A tryptophan on one helix of the target, the damage-inducible protein DinB from Acidobacteriota, marked the site addressed by this 82-residue minibinder. All structures and binding effects here were model predictions, and experiments might show otherwise.

Target sequence: MNSTLILSDLFRQMAWADAATWSAVLAYAPAAGDGQIRERLHHIHLCQHVWLKIWSEDSFDPHAGESLDLADLANWARDYHEEVDVYFASLDESALARKVIVPETGDDFQQPQLWESFVQITTHSTYHRGQVSARLREIGGEPAQTDFIAWVGLGKPMAEWK

Starting binder: RRRRRGGDDDEDDEERIERAAFILKVLLGFDEMPEEERRLAAVLQDARKRGLSEEEIIERLMAYDPDLSREEAEAFVKRYKF

That tryptophan, Trp51, formed a nonpolar surface with the target's Leu46, Val50, Ile54 and Phe60. The binder's first helix covered it with Phe22, Ile23, Val26 and Leu27, and the following loop presented Asp31 and Glu32 to a polar patch. Each trial applied swaps to the incumbent, the best design so far, and was judged against it.

## Trial 1

F22W+Q45R ranked worse than the starting design. On the first helix, Phe22 had rested against the target's Leu46, Val50, Phe60 and Pro62; tryptophan hydrogen-bonded to the Pro62 backbone but gave up Leu46. On the second helix, Arg45 formed a salt bridge with target Asp108, while the binder's terminal Phe82 lost target Phe109. The new polar contacts apparently did not repay the lost packing.

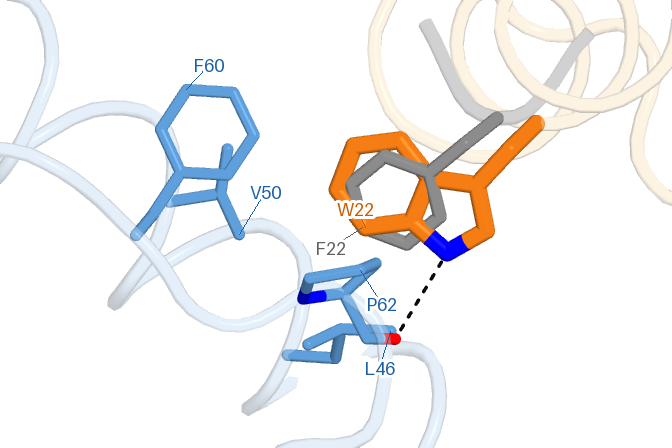
F22W among target Leu46, Val50, Phe60 and Pro62, with the old side chain gray, the new one orange and target residues blue. Throughout, dashed lines are the polar contacts of just the one model drawn; the text goes by what most predictions agree on, which may be fewer bonds.

## Trial 2

L27Q+F82H was predicted to weaken binding greatly. Gln27 still lay against target Val50, Trp51 and Ile54 but lost Val102, and His82 had no stable contact to replace the packing on target Phe109. Burying an amide among nonpolar groups was a likely cost, though the two swaps were not separated.

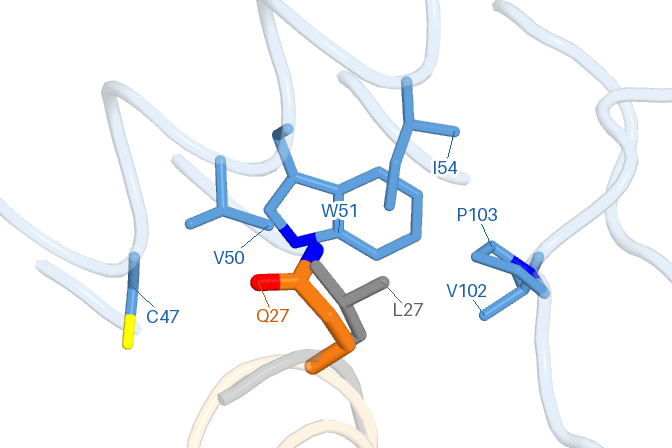
L27Q with target Val50, Trp51, Ile54 and Val102.

## Trial 3

A20D+F82Y reduced predicted binding. Ala20, on the first helix, had only grazed target Glu104, and aspartate put a second negative charge close to it, suggesting repulsion. Tyr82 retained little contact with target Phe109. New contacts from binder Lys25 and Asp31 to target His43 did not appear to compensate.

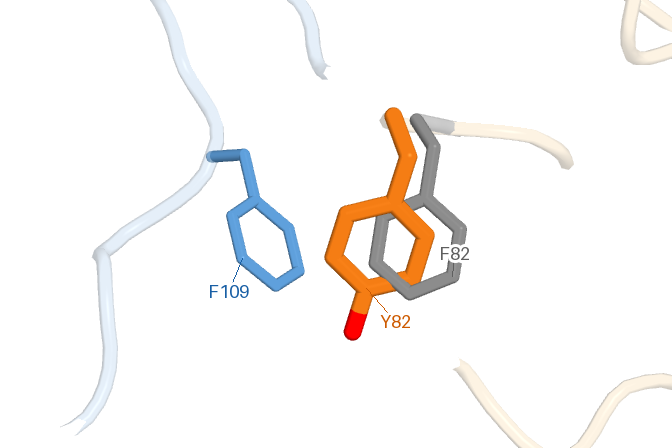
F82Y beside target Phe109.

## Trial 4

E32R+K49M gave a predicted loss. Glu32 had hydrogen-bonded to target Tyr127 and Gln131, which arginine only brushed. On the second helix, Met49 lay along target Glu104, Thr105 and Gly106 but lacked lysine's hydrogen bond to the Thr105 backbone. Either loss of hydrogen bonding could have been responsible.

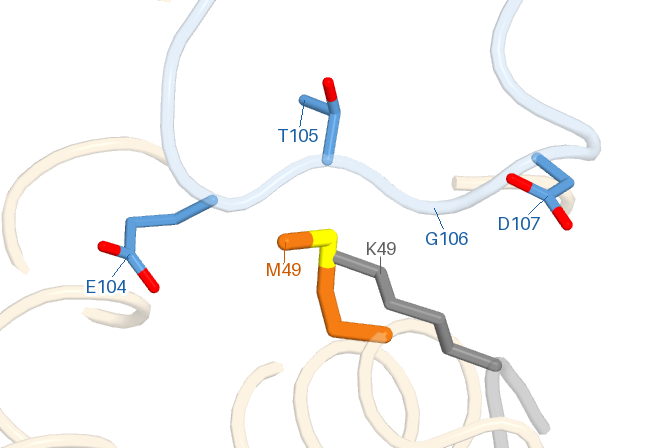
K49M with the target loop from Glu104 to Asp107.

## Trial 5

R19K+L27E was predicted to bind more weakly. Lys19, on the first helix, stayed against target Glu104 without arginine's salt bridge. Glu27 hydrogen-bonded to target Trp51 but left Val102, and binder Val26 came away from target Val50. The hydrogen bond probably offset only part of the cost of placing a charge in nonpolar surroundings.

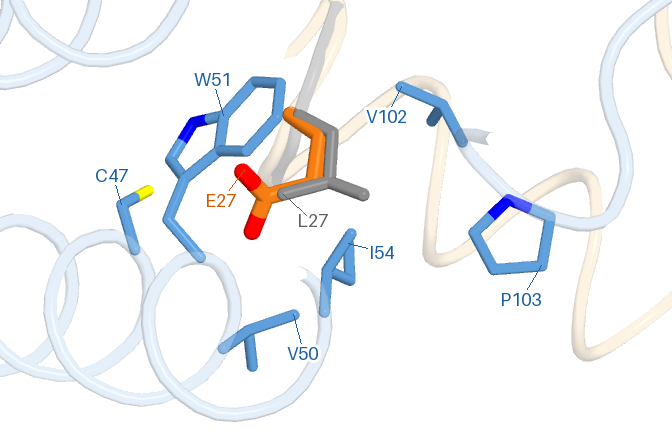
L27E among target Val50, Trp51, Ile54 and Val102.

## Trial 6

D31N+F82H ranked worse. Asp31 had formed a salt bridge with target Arg40 and leaned on His43; the neutral asparagine instead hydrogen-bonded to target His124 and His128. His82 again let go of target Phe109. The missing charge pair and aromatic contact were both plausible causes, and the starting design remained the incumbent.

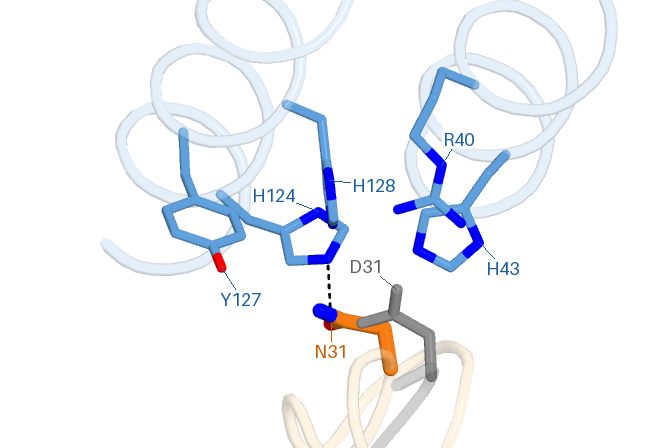
D31N with target Arg40, His43, His124 and His128.

## Trial 7

I23V+L52F improved predicted binding and became the incumbent. The smaller Val23 kept target Pro103 and Glu104 but no longer reached Phe60. Binder loop position 52 had no lasting target contact before or after. Elsewhere, binder Leu27 gained target Pro103, and binder Lys49 gained packing and a salt bridge with target Glu104. The binder may have settled more closely against this target loop, but neither swap could be credited alone.

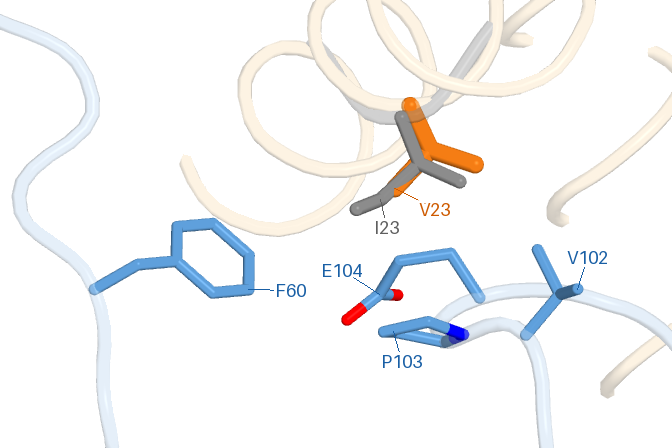
I23V near target Phe60, Val102, Pro103 and Glu104.

## Trial 8

R16H+V26L ranked far worse than the new incumbent. His16, on the first helix, gained a hydrogen bond to target Glu104. Leu26 kept target Leu46 and Cys47 but lost Val50, as did binder Phe22, and binder Leu27 lost target Pro103. The pattern suggested that leucine was too bulky here and displaced its neighbours.

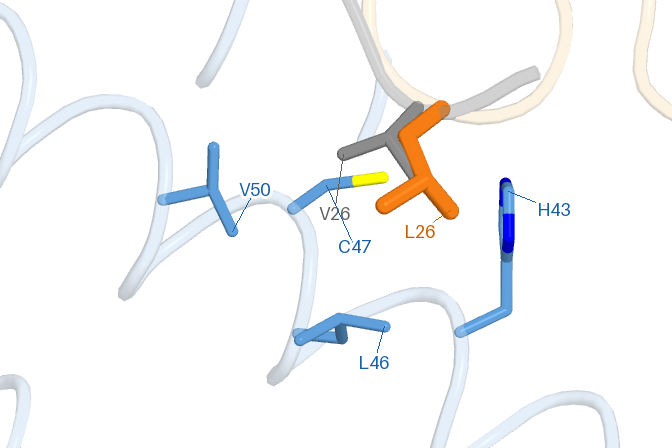
V26L against target His43, Leu46, Cys47 and Val50.

## Trial 9

D31E+E32K brought a large predicted loss. In the incumbent, Asp31 had engaged target Arg40, His43 and His128, while Glu32 held target Tyr127 and Gln131. The variant could not be placed reliably, so its contacts were unknown. Lengthening one acid and reversing the other's charge may have spoiled the match to this polar patch.

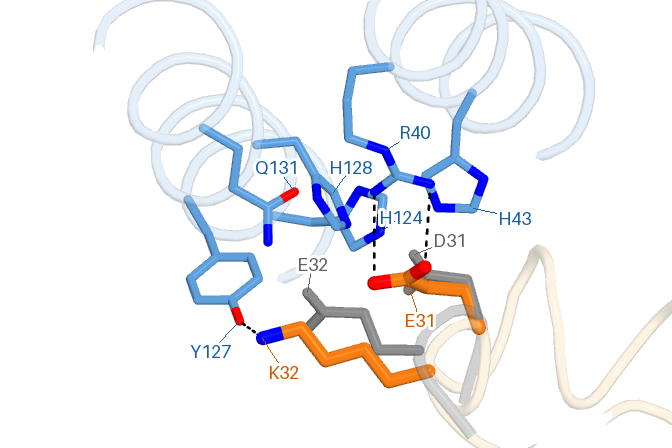
D31E+E32K with target Arg40, His43, Tyr127, His128 and Gln131.

## Trial 10

V23F+K25T sharply reduced predicted binding. Phe23 added target Val102 and Thr105 to valine's contacts, and first-helix position 25 only skimmed target His43 as either lysine or threonine. The contacts did not explain the loss. Crowding by the ring and threonine's low helix propensity were both possibilities.

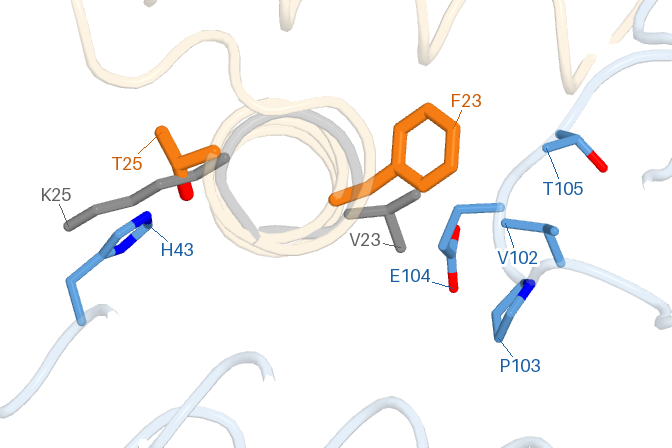
V23F+K25T with target His43 and the loop from Val102 to Thr105.

## Trial 11

R16I+D31N was predicted to bind much more weakly. Binder position 16 remained at the fringe of target Glu104. Asn31 hydrogen-bonded to target His43 and His124 but lost the Arg40 salt bridge, and binder Lys49 lost its own bridge to target Glu104. As in trial 6, bonds to histidines seemed a poor substitute for the charge pair.

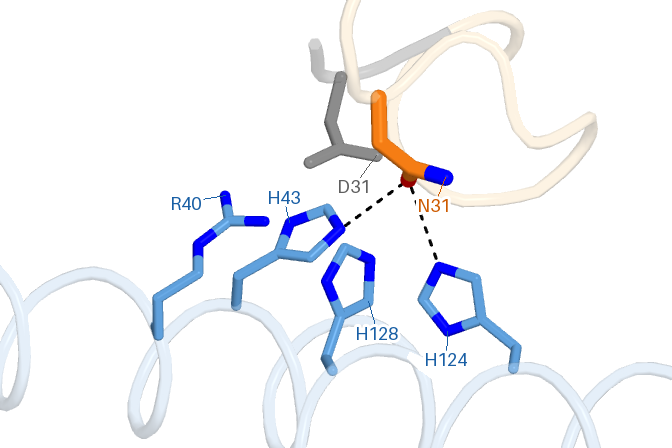
D31N among target Arg40, His43, His124 and His128.

## Trial 12

E32W+F82Y was predicted to weaken binding. Trp32 found no stable partner, forfeiting the hydrogen bonds to target Tyr127 and Gln131, and Tyr82 made only glancing contact with target Gly106 and Phe109. Together with the arginine result, this suggested that position 32 suited a hydrogen-bond acceptor such as a carboxylate.

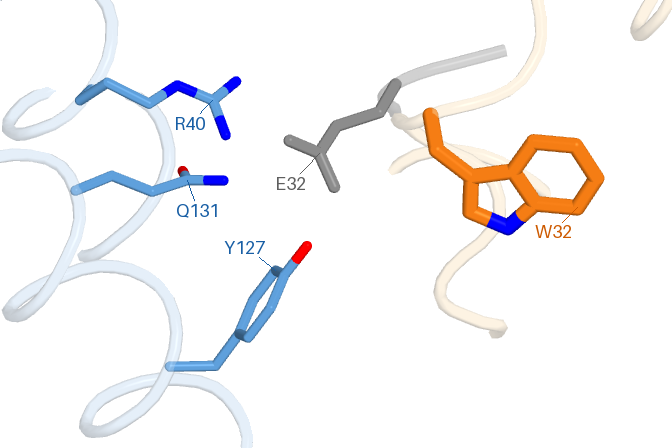
E32W near target Arg40, Tyr127 and Gln131.

## Trial 13

A20S+L27D ranked far worse. Ala20 had been peripheral, whereas Leu27 had nestled among target Val50, Trp51, Ile54, Val102 and Pro103. No dependable arrangement of the new complex emerged. Aspartate was the likelier cause, since its short side chain would bring charge to this surface with even less nonpolar contact than glutamate offered.

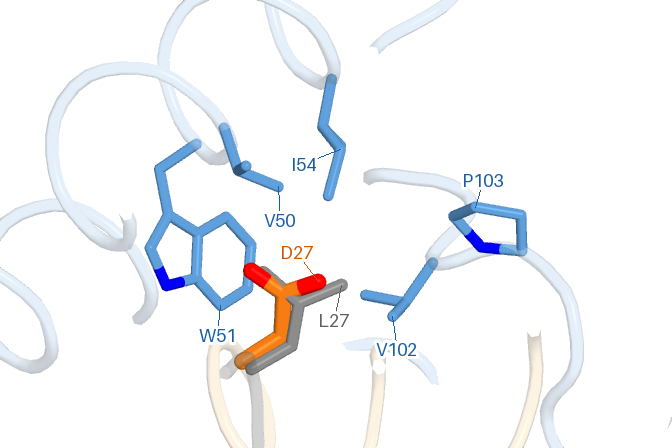
L27D with target Val50, Trp51, Ile54, Val102 and Pro103.

## Trial 14

F22L+F82Y greatly reduced predicted binding. Leu22 touched target Pro62 and His63, abandoning Leu46, Val50 and Phe60. Tyr82 kept target Phe109 this time, which pointed toward position 22. Leucine, although nonpolar, apparently could not span the surface that the phenyl ring had covered.

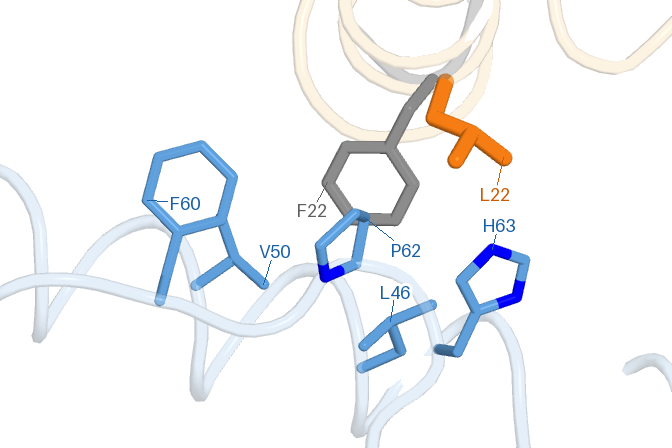
F22L among target Leu46, Val50, Phe60, Pro62 and His63.

## Trial 15

R16K+F22R produced a large predicted loss. The modelled placement was too uncertain for new contacts to be read. The swap at binder position 16 preserved the charge of a marginal residue, so the more probable cause was exchanging Phe22 for a charged side chain opposite target Leu46, Val50 and Phe60.

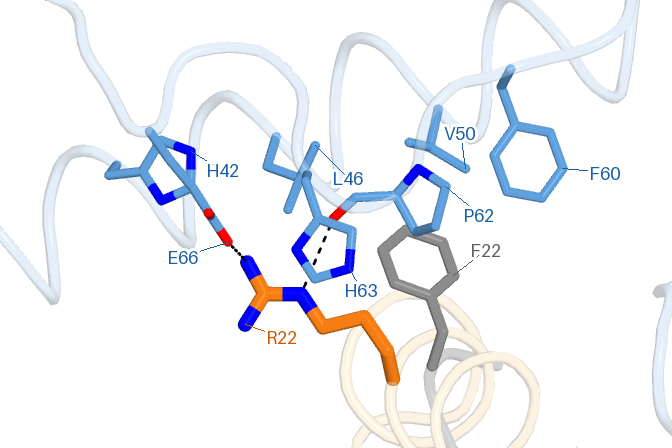
F22R with target Leu46, Val50, Phe60 and Pro62.

## Trial 16

L27V+Q45M was predicted to bind much more tightly and became the incumbent. Val27 retained target Trp51, Ile54 and Val102 while releasing Val50 and Pro103. Met45 packed against target Glu104, which glutamine had scarcely reached, and binder Asp31 lost its hydrogen bond to target His128. Valine may have eased the fit while staying nonpolar, and methionine may have added useful packing. The contacts alone did not explain so large a gain or show which swap supplied it.

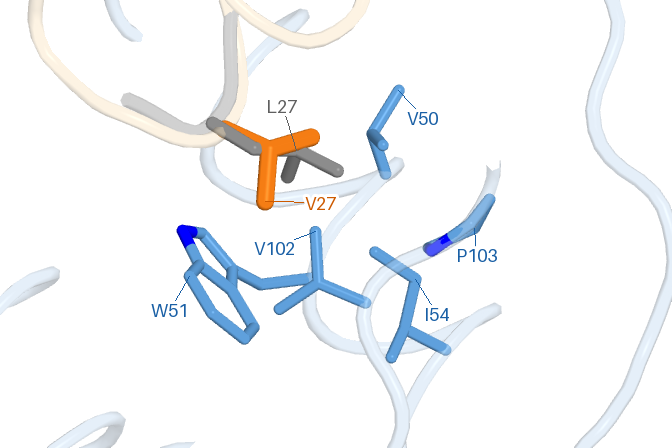
L27V beside target Val50, Trp51, Ile54, Val102 and Pro103.

## Trial 17

D46A+G51K left predicted binding essentially unchanged, and the incumbent stayed. Binder position 46, on the second helix, had no consistent target contact in either form. In the following loop, Lys51 made a salt bridge with target Asp107 where glycine had no steady partner. Such a bridge may have been worth little if exposed to water.

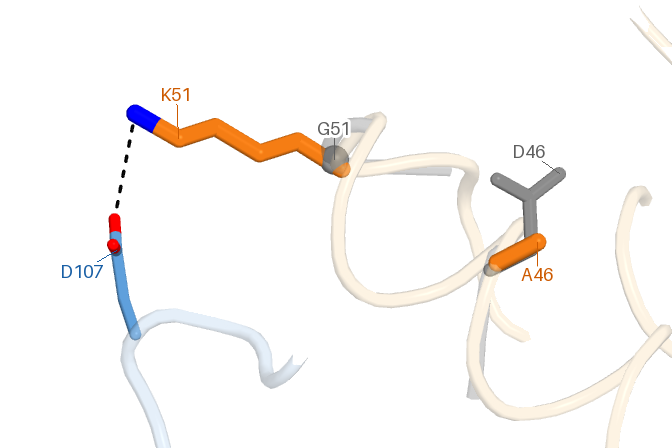
D46A+G51K with target Asp107.

## The resulting design

The best design came from trial 16, carried I23V+L27V+Q45M+L52F, and ranked far better than the start, with a confidently predicted interface.

Final binder: RRRRRGGDDDEDDEERIERAAFVLKVVLGFDEMPEEERRLAAVLMDARKRGFSEEEIIERLMAYDPDLSREEAEAFVKRYKF

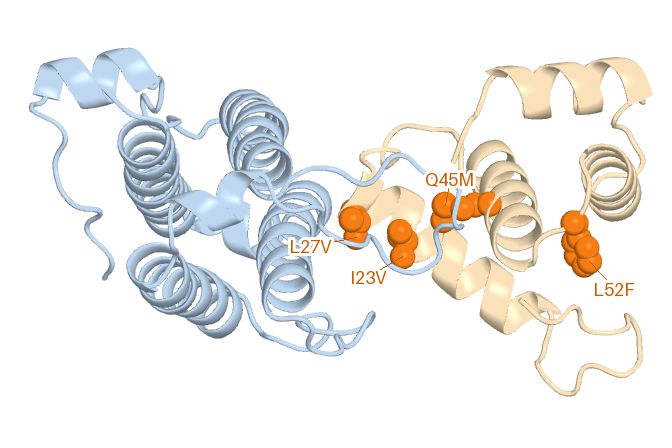
The whole final complex, with the target pale blue, the binder pale orange and side chains that differ from the start as orange spheres.

The predictions favored a closely sized nonpolar face on the binder's first helix: phenylalanine at 22 against target Leu46, Val50, Phe60 and Pro62, and valines at 23, 26 and 27, the last against target Trp51. Beside it they favored an acidic loop, with Asp31 paired to target Arg40 and Glu32 bonded to target Tyr127 and Gln131. Binder Arg19, Met45 and Lys49 gathered around target Glu104, while binder Leu28 and Phe82 covered target Phe109.

Because swaps came in pairs, these preferences remained inferences. The predictions argued against polar or charged residues at binder position 27, more bulk at 23 or 26, an acid at 20, and the tested replacements for Phe22, Asp31, Glu32 and Phe82.